Engineer: The target is a bacterial tRNA-specific adenosine deaminase: MRAAIAQAKNAESLGEVPVGAVVVYRDEIIATGYNQVITKLDPSAHAEMIALREAAKVLGNYRVEDTTLYVTLEPCPMCAGLLVHGRIAQLVFGAFDAKTGAAGSLMNVVRHPQLNHQVEVMGGVLANECADLLSAFFRHRREQKKRLRDQAQRIQDPDTPV

The starting design is an 84-residue minibinder: NLRRRLAELQAEADRLQRRLSELDKEMRRVAKRYQAVRDADEDDEEETQRLINQLVSLNRQINRVSRELHRVVKEIKRIEAELA

The two are predicted to dock like this:
């Protein structure tokens, strides 16, 4: 989990939502990813998506069997579907996400009994540390958005006399 | 015989599906409570950790029930193919 947190901090440094992921195969990290949706202008550029795509290249197979994904936030429905399709063995996540979490908190896509692949799930690993990164990021973003509104109000009044 | 075996497995799958639904509902309730406690801007670290522990426990139970249900569904499909 610590390596995934380091990836989340890379996303934070770029103004991205601080979510990080690593893929482990035979006890080695073979791929990493961090959230890049703003940087790449790509709504699918989640940490899990980036990490799993790289893992597939490293393994030479779009099915990344016998891998473990470590991610700092519970996967959303999009990424949860990817994990099933990619045939990962284990998901380890940090923070629970009551709003969009698809590994149990809102819905359970990764363990649906009728799917042709089941993912072993462990949540809550360093949950407080992972959640605190997100809380700090969104608090900072609210403060930044307030400053931009204040600046826009000054710009929108160009005819105000000195 | 295979038809009797199939009926037994179908009853077991129904029981496991009901248990899984109950666990999923409880997981959602506890997750909502957890989020509310974190959003309250209070330093309630004990309650936060207690809710995390509940979510971890529910997740482990869901793993066990989901694995067993998947195994049972797979056996049902195998027997249905033999009876077709």
């Amino acid at each position: 989990m610590r390596a995934a947190i380091a990836q989340a901090k890379n996303a934070e440094s770029l103004g991205e939502v601080p979510v990080g992921a690593v893929v482990v195969y035979r006890d080695e990290i073979i791929a990493t990813g961090y959230n890049q949706v703003i940087t790449k202008l790509d709504p699918s550029a989640h940490a899990e998506m980036i990490a799993l795509r790289e893992a597939a290249k490293v393994l030479g197979n779009y099915r990344v069997e016998d891998t473990t994904l470590y991610v700092t936030l519970e996967p959303c429905p999009m990424c949860a579907g990817l994990l099933v399709h990619g045939r990962i063995a284990q998901l380890v996540f940090g923070a629970f996400d009551a709003k969009t979490g698809a590994a149990g908190s809102l819905m359970n896509v990764v363990r649906h009994p009728q799917l042709n692949h089941q993912v072993e799930v462990m949540g809550g690993v360093l949950a407080n540390e992972c959640a605190d990164l997100l809380s700090a990021f969104f608090r900072h973003r609210r403060e930044q958005k307030k400053r931009l509104r204040d600046q826009a109000q000054r710009i929108q009044d160009p005819d105000t006399p000195v | 015989n295979l038809r009797r075996r199939l009926a037994e497995l179908q009853a077991e799958a129904d029981r496991l599906q009901r248990r899984l639904s109950e666990l999923d509902k409880e997981m959602r309730r506890v997750a909502k409570r957890y989020q509310a406690v974190r959003d309250a801007d209070e330093d309630d670290e004990e309650e936060t950790q207690r809710l995390i522990n509940q979510l971890v426990s529910l997740n482990r139970q869901i793993n066990r029930v989901s694995r067993e249900l998947h195994r049972v569904v797979k056996e049902i499909k195998r027997i249905e193919a033999e009876l077709a």

Where do they meet?

Analyst: Two binder helices lie across target F96 and P113, which offer nonpolar surface, and reach the charged target residues R111, E120 and D132. Every structure and outcome here is a computational prediction, with nothing measured.

Engineer: Call the best design so far the parent. What do V56Q and S66T do in helix 2?

Analyst: This mutant outperforms the start in silico and becomes the parent. V56 only grazes the target, whereas the longer glutamine hydrogen-bonds to the backbone of target G123 and G124, which have no side chains in the way. Threonine adds a methyl group and rests against target R111 and Q118, which serine hardly reaches. Either substitution could carry the gain.

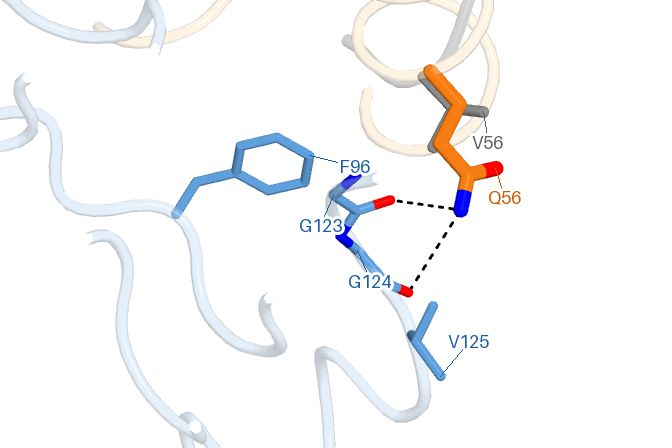
V56Q near target G123 and G124, with the old side chain gray, the new one orange and target residues blue. Here and below, any dashes link polar atoms that lie close in one sampled model; a bond that most other predictions lack is treated as absent in the text.

Engineer: What about D24Y with I52V?

Analyst: The pair is predicted to be deleterious, so the parent stays. In helix 1, Y24 meets target G104 and hydrogen-bonds to target N108, which aspartate only brushes. The smaller V52 still touches target A127. These contacts don't explain the decline.

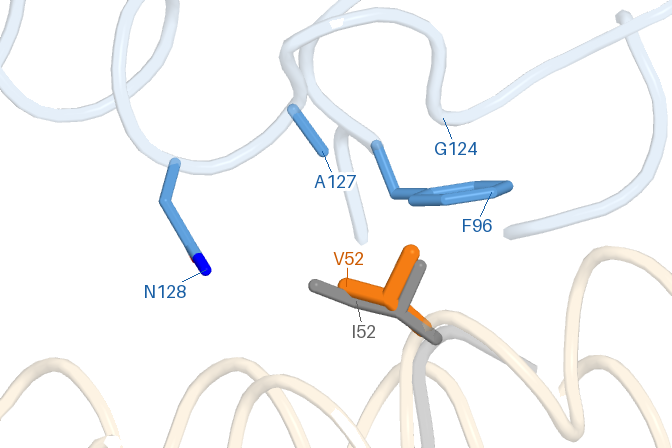
I52V beside target A127 and N128.

Engineer: And R38K with I52Y?

Analyst: It underperforms badly in silico, with no reliable binding pose. In the parent, R38 forms a salt bridge with target D132, and I52 sits against target A127. Lysine may fit less well, or tyrosine may be too bulky.

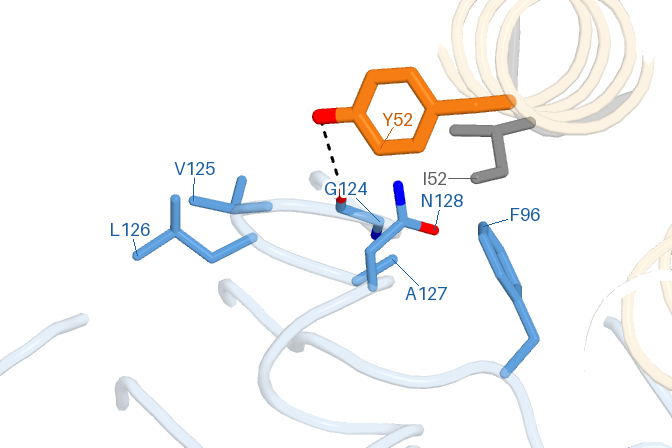
I52Y with target G124, A127 and N128.

Engineer: How do R28L, N59K and N63L fare?

Analyst: They are predicted to be strongly deleterious, and the binder can't be placed with confidence. The parent's R28 lies against target L106, both asparagines hydrogen-bond to target R111, and N63 also bonds to target E120 and the V121 backbone. Leucine's side chain cannot make such bonds, and lysine may repel target R111.

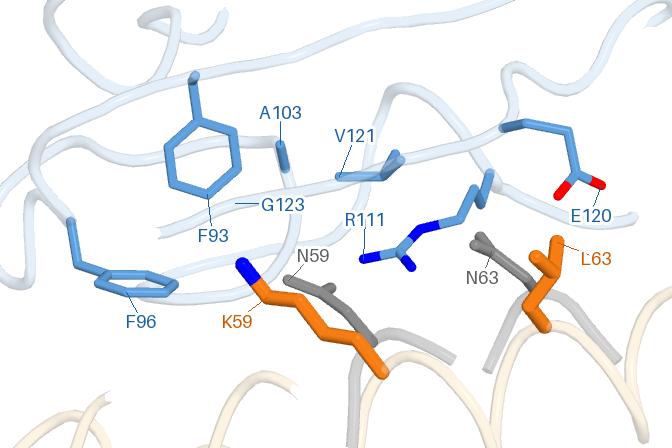
N59K and N63L laid onto the parent's pose, near target R111, E120 and V121.

Engineer: What happens with I62Y and R67K in helix 2?

Analyst: The mutant underperforms the parent in silico. Y62 keeps isoleucine's contact with target R111 and adds target N108, but K67 loses arginine's salt bridge to target E120. Binder N63 lets go of that glutamate too, which may outweigh the added packing.

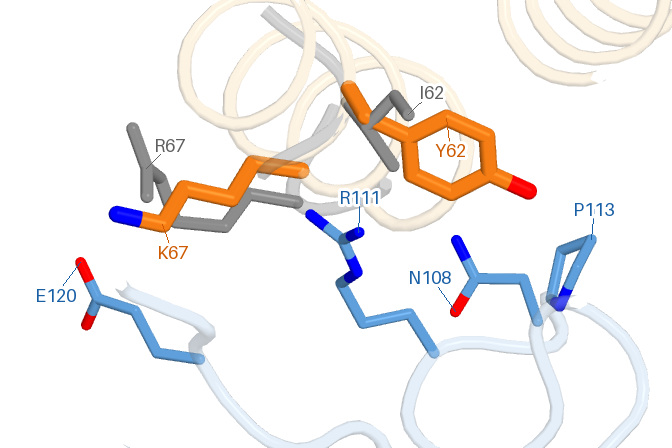
I62Y and R67K with target N108, R111 and E120.

Engineer: And D43R with L55M?

Analyst: These are predicted to be beneficial, and both are kept. Loop residue D43 has no lasting contact, while arginine reverses the charge and pairs with target D132. M55 lies against target F96 as leucine does, though binder M27 loses that ring. The new salt bridge is a plausible cause, but it isn't tested alone.

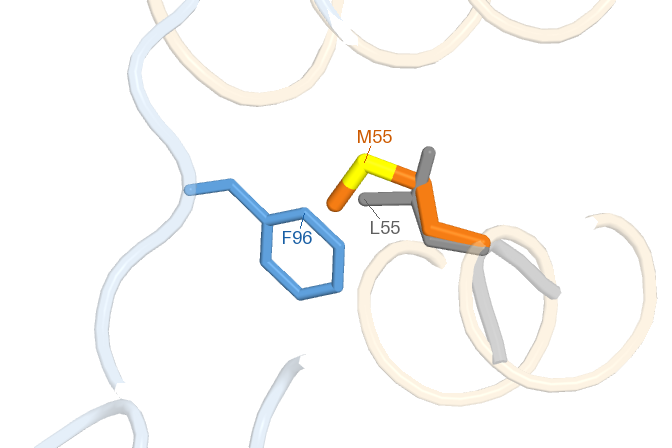
L55M beside target F96.

Engineer: What about Q35R and M55E?

Analyst: The predicted effect is severely deleterious, leaving no dependable pose. The parent's Q35 touches target A98, and M55 covers target F96. A carboxylate against that aromatic ring is probably costly, although R35 may contribute.

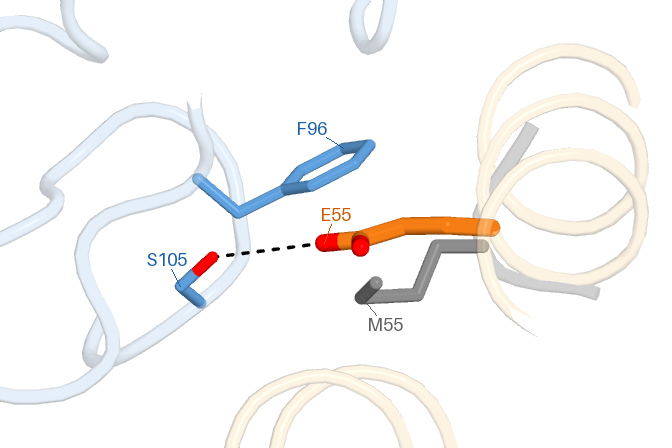
M55E near target F96 and S105.

Engineer: Suppose helix 2 takes Q54R, L69A and H70A?

Analyst: That mutant outperforms the parent in silico and replaces it. Position 54 stays off the target, A69 retains leucine's contact with target P113, and A70, like histidine, only skims the surface. Binder V73 gains contact with target Q114, while binder R38 loses a hydrogen bond to target S135. Smaller side chains may let this stretch settle closer.

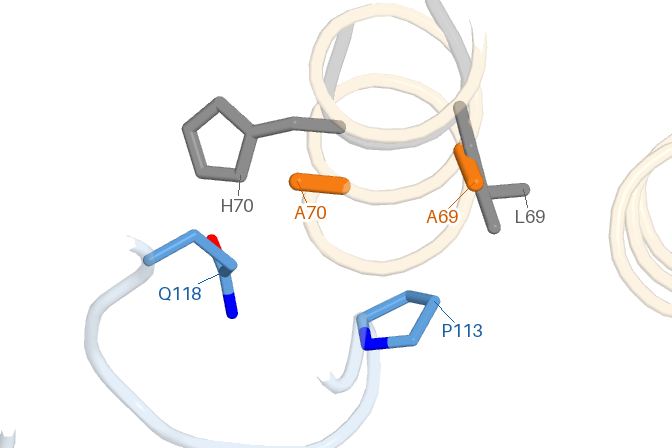
L69A and H70A with target P113 and Q118.

Engineer: Then R67K with A70L?

Analyst: It underperforms in silico. K67 keeps the salt bridge to target E120 this time, and L70 makes fuller contact with target P113 and Q118. However, binder N63, T66 and A69 each lose packing, so leucine may gain its contacts at its neighbors' expense.

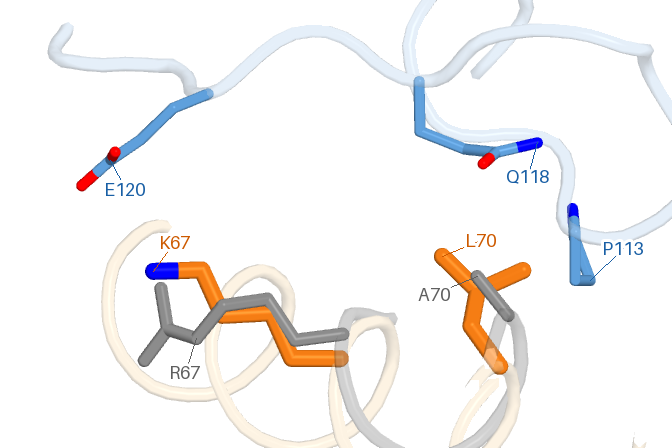
A70L and R67K near target P113, Q118 and E120.

Engineer: What do L20Y, D24A, N63L and K77V do together?

Analyst: They are predicted to be highly deleterious, with no trustworthy pose. In the parent, L20 meets target P113, D24 hydrogen-bonds to target N108, and K77 grazes target Q114. N63L again removes the amide that bonds to target R111, E120 and V121, making it a suspect, though never an isolated one.

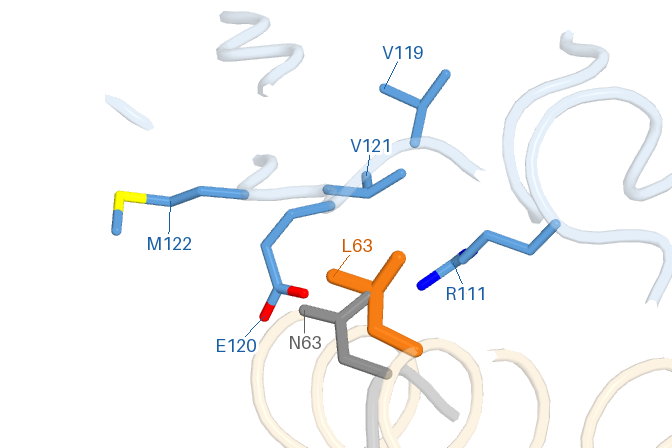
N63L laid onto the parent's pose, with target R111, E120 and V121.

Engineer: And I52Y with T66Q?

Analyst: This one underperforms by a wide margin in silico, and its placement is uncertain. I52 normally fits against target A127, and T66 against target R111 and Q118. Both replacements are larger, so either could crowd the interface.

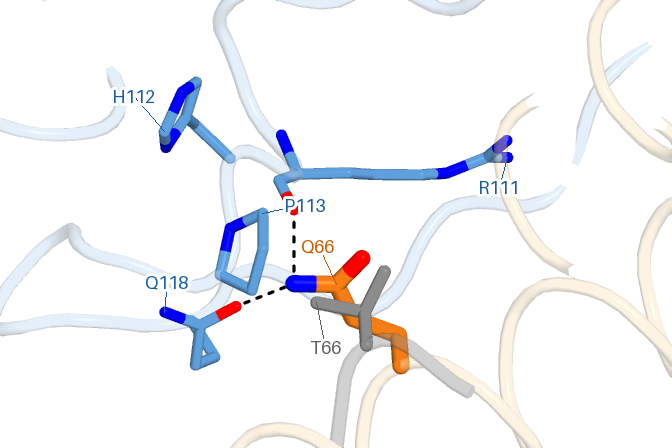
T66Q near target R111 and Q118.

Engineer: How about D24E, V37A and V73I?

Analyst: The set is predicted to be neutral and isn't kept. E24 preserves the hydrogen bond to target N108 and adds packing there, position 73 shifts from target Q114 to P113, and position 37 remains out of contact.

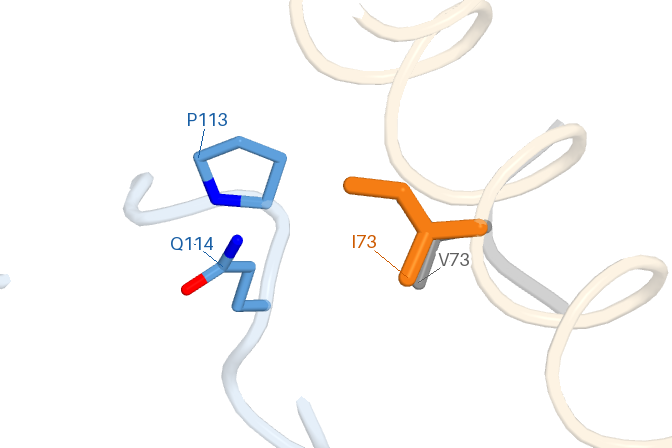
V73I beside target P113 and Q114.

Engineer: What of A31I, Y34I and T66W?

Analyst: The prediction is sharply deleterious, without a credible pose. The parent's A31 tucks against target A98 and S105, Y34 against target F96, and T66 against target R111 and Q118. Extra bulk at 31 or 66 may not fit, and losing the ring at 34 could also hurt.

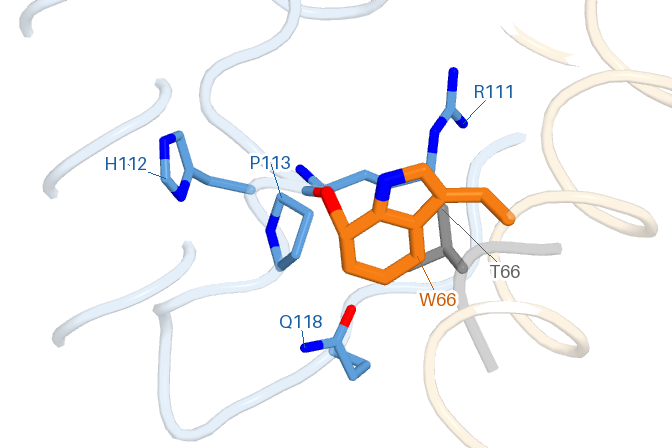
T66W with target R111, P113 and Q118.

Engineer: And K32R with R33L in helix 1?

Analyst: They leave the prediction essentially unchanged, so the parent stands. Either side chain at 32 only brushes target A98, and position 33 has no steady partner before or after.

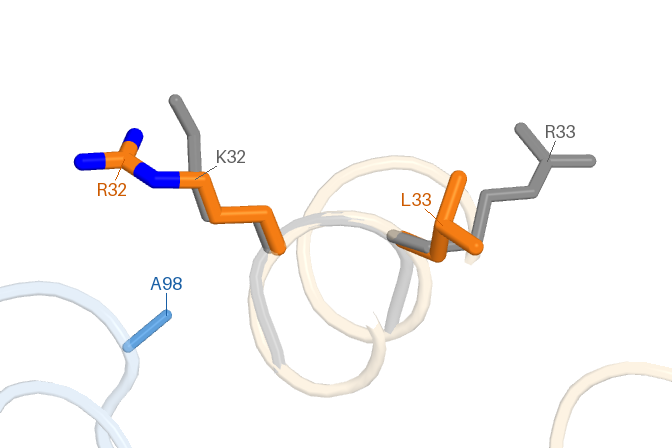
K32R and R33L with target A98.

Engineer: What about D24E, V72A, V73I and K77R?

Analyst: This mutant outperforms the parent in silico, and all four carry forward. R77 hydrogen-bonds to the backbone of target Q114, a residue lysine scarcely reaches. I73 spans target P113 and Q114, E24 adds packing with target N108, and position 72 stays out of contact. Binder Q17 and R38 gain hydrogen bonds to target Q114 and S135, respectively, and binder A70 settles onto target P113. Since D24E and V73I also appear in a neutral mutant, K77R is a likely contributor, but V72A can't be excluded.

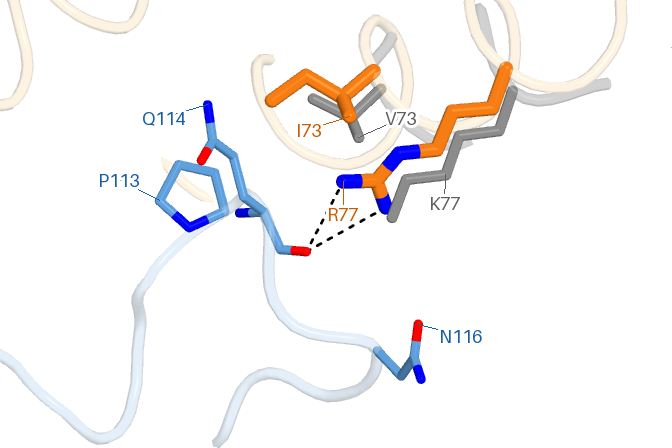
V73I and K77R near target P113 and Q114.

Engineer: And A11V with K32R?

Analyst: Their predicted effect is neutral, and neither is kept. Position 11 makes no stable contact either way, and R32, like lysine, only skims target A98.

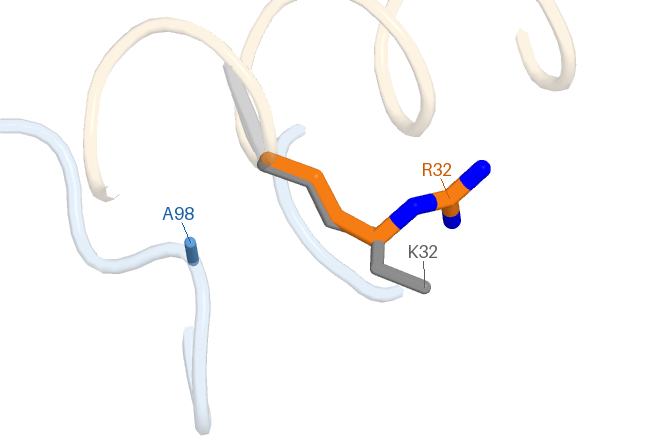
K32R beside target A98.

Engineer: Which design comes out best overall?

Analyst: The one carrying D24E, D43R, Q54R, L55M, V56Q, S66T, L69A, H70A, V72A, V73I and K77R, which far outperforms the start in silico and has a confidently modelled interface: NLRRRLAELQAEADRLQRRLSELEKEMRRVAKRYQAVRDADERDEEETQRLINRMQSLNRQINRVTREAARAIKEIRRIEAELA

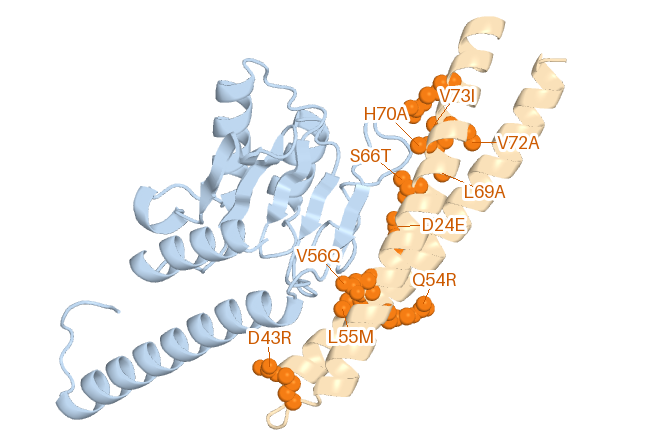
The final complex, with the target pale blue, the binder pale orange and side chains that differ from the start as orange spheres.

Engineer: So what does this target want from a binder?

Analyst: The predictions favor a polar center, with binder N59 and N63 bonding to target R111, N63 and R67 engaging target E120, and Q56 reaching the backbone of target G123 and G124. Around it they favor nonpolar packing: binder Y34 and M55 on target F96, I52 on target A127, and L20 and I73 on target P113. Compact side chains suit binder positions 31, 66, 69 and 70. Arginines suit the edges, with 38 and 43 pairing with target D132 and 77 reaching the backbone of target Q114.

The predictions disfavor mutants with leucine at 63 or 70, glutamate at 55, tyrosine at 52, lysine at 67, or larger residues at 31 and 66. Those substitutions always come with others, so each warning is an inference.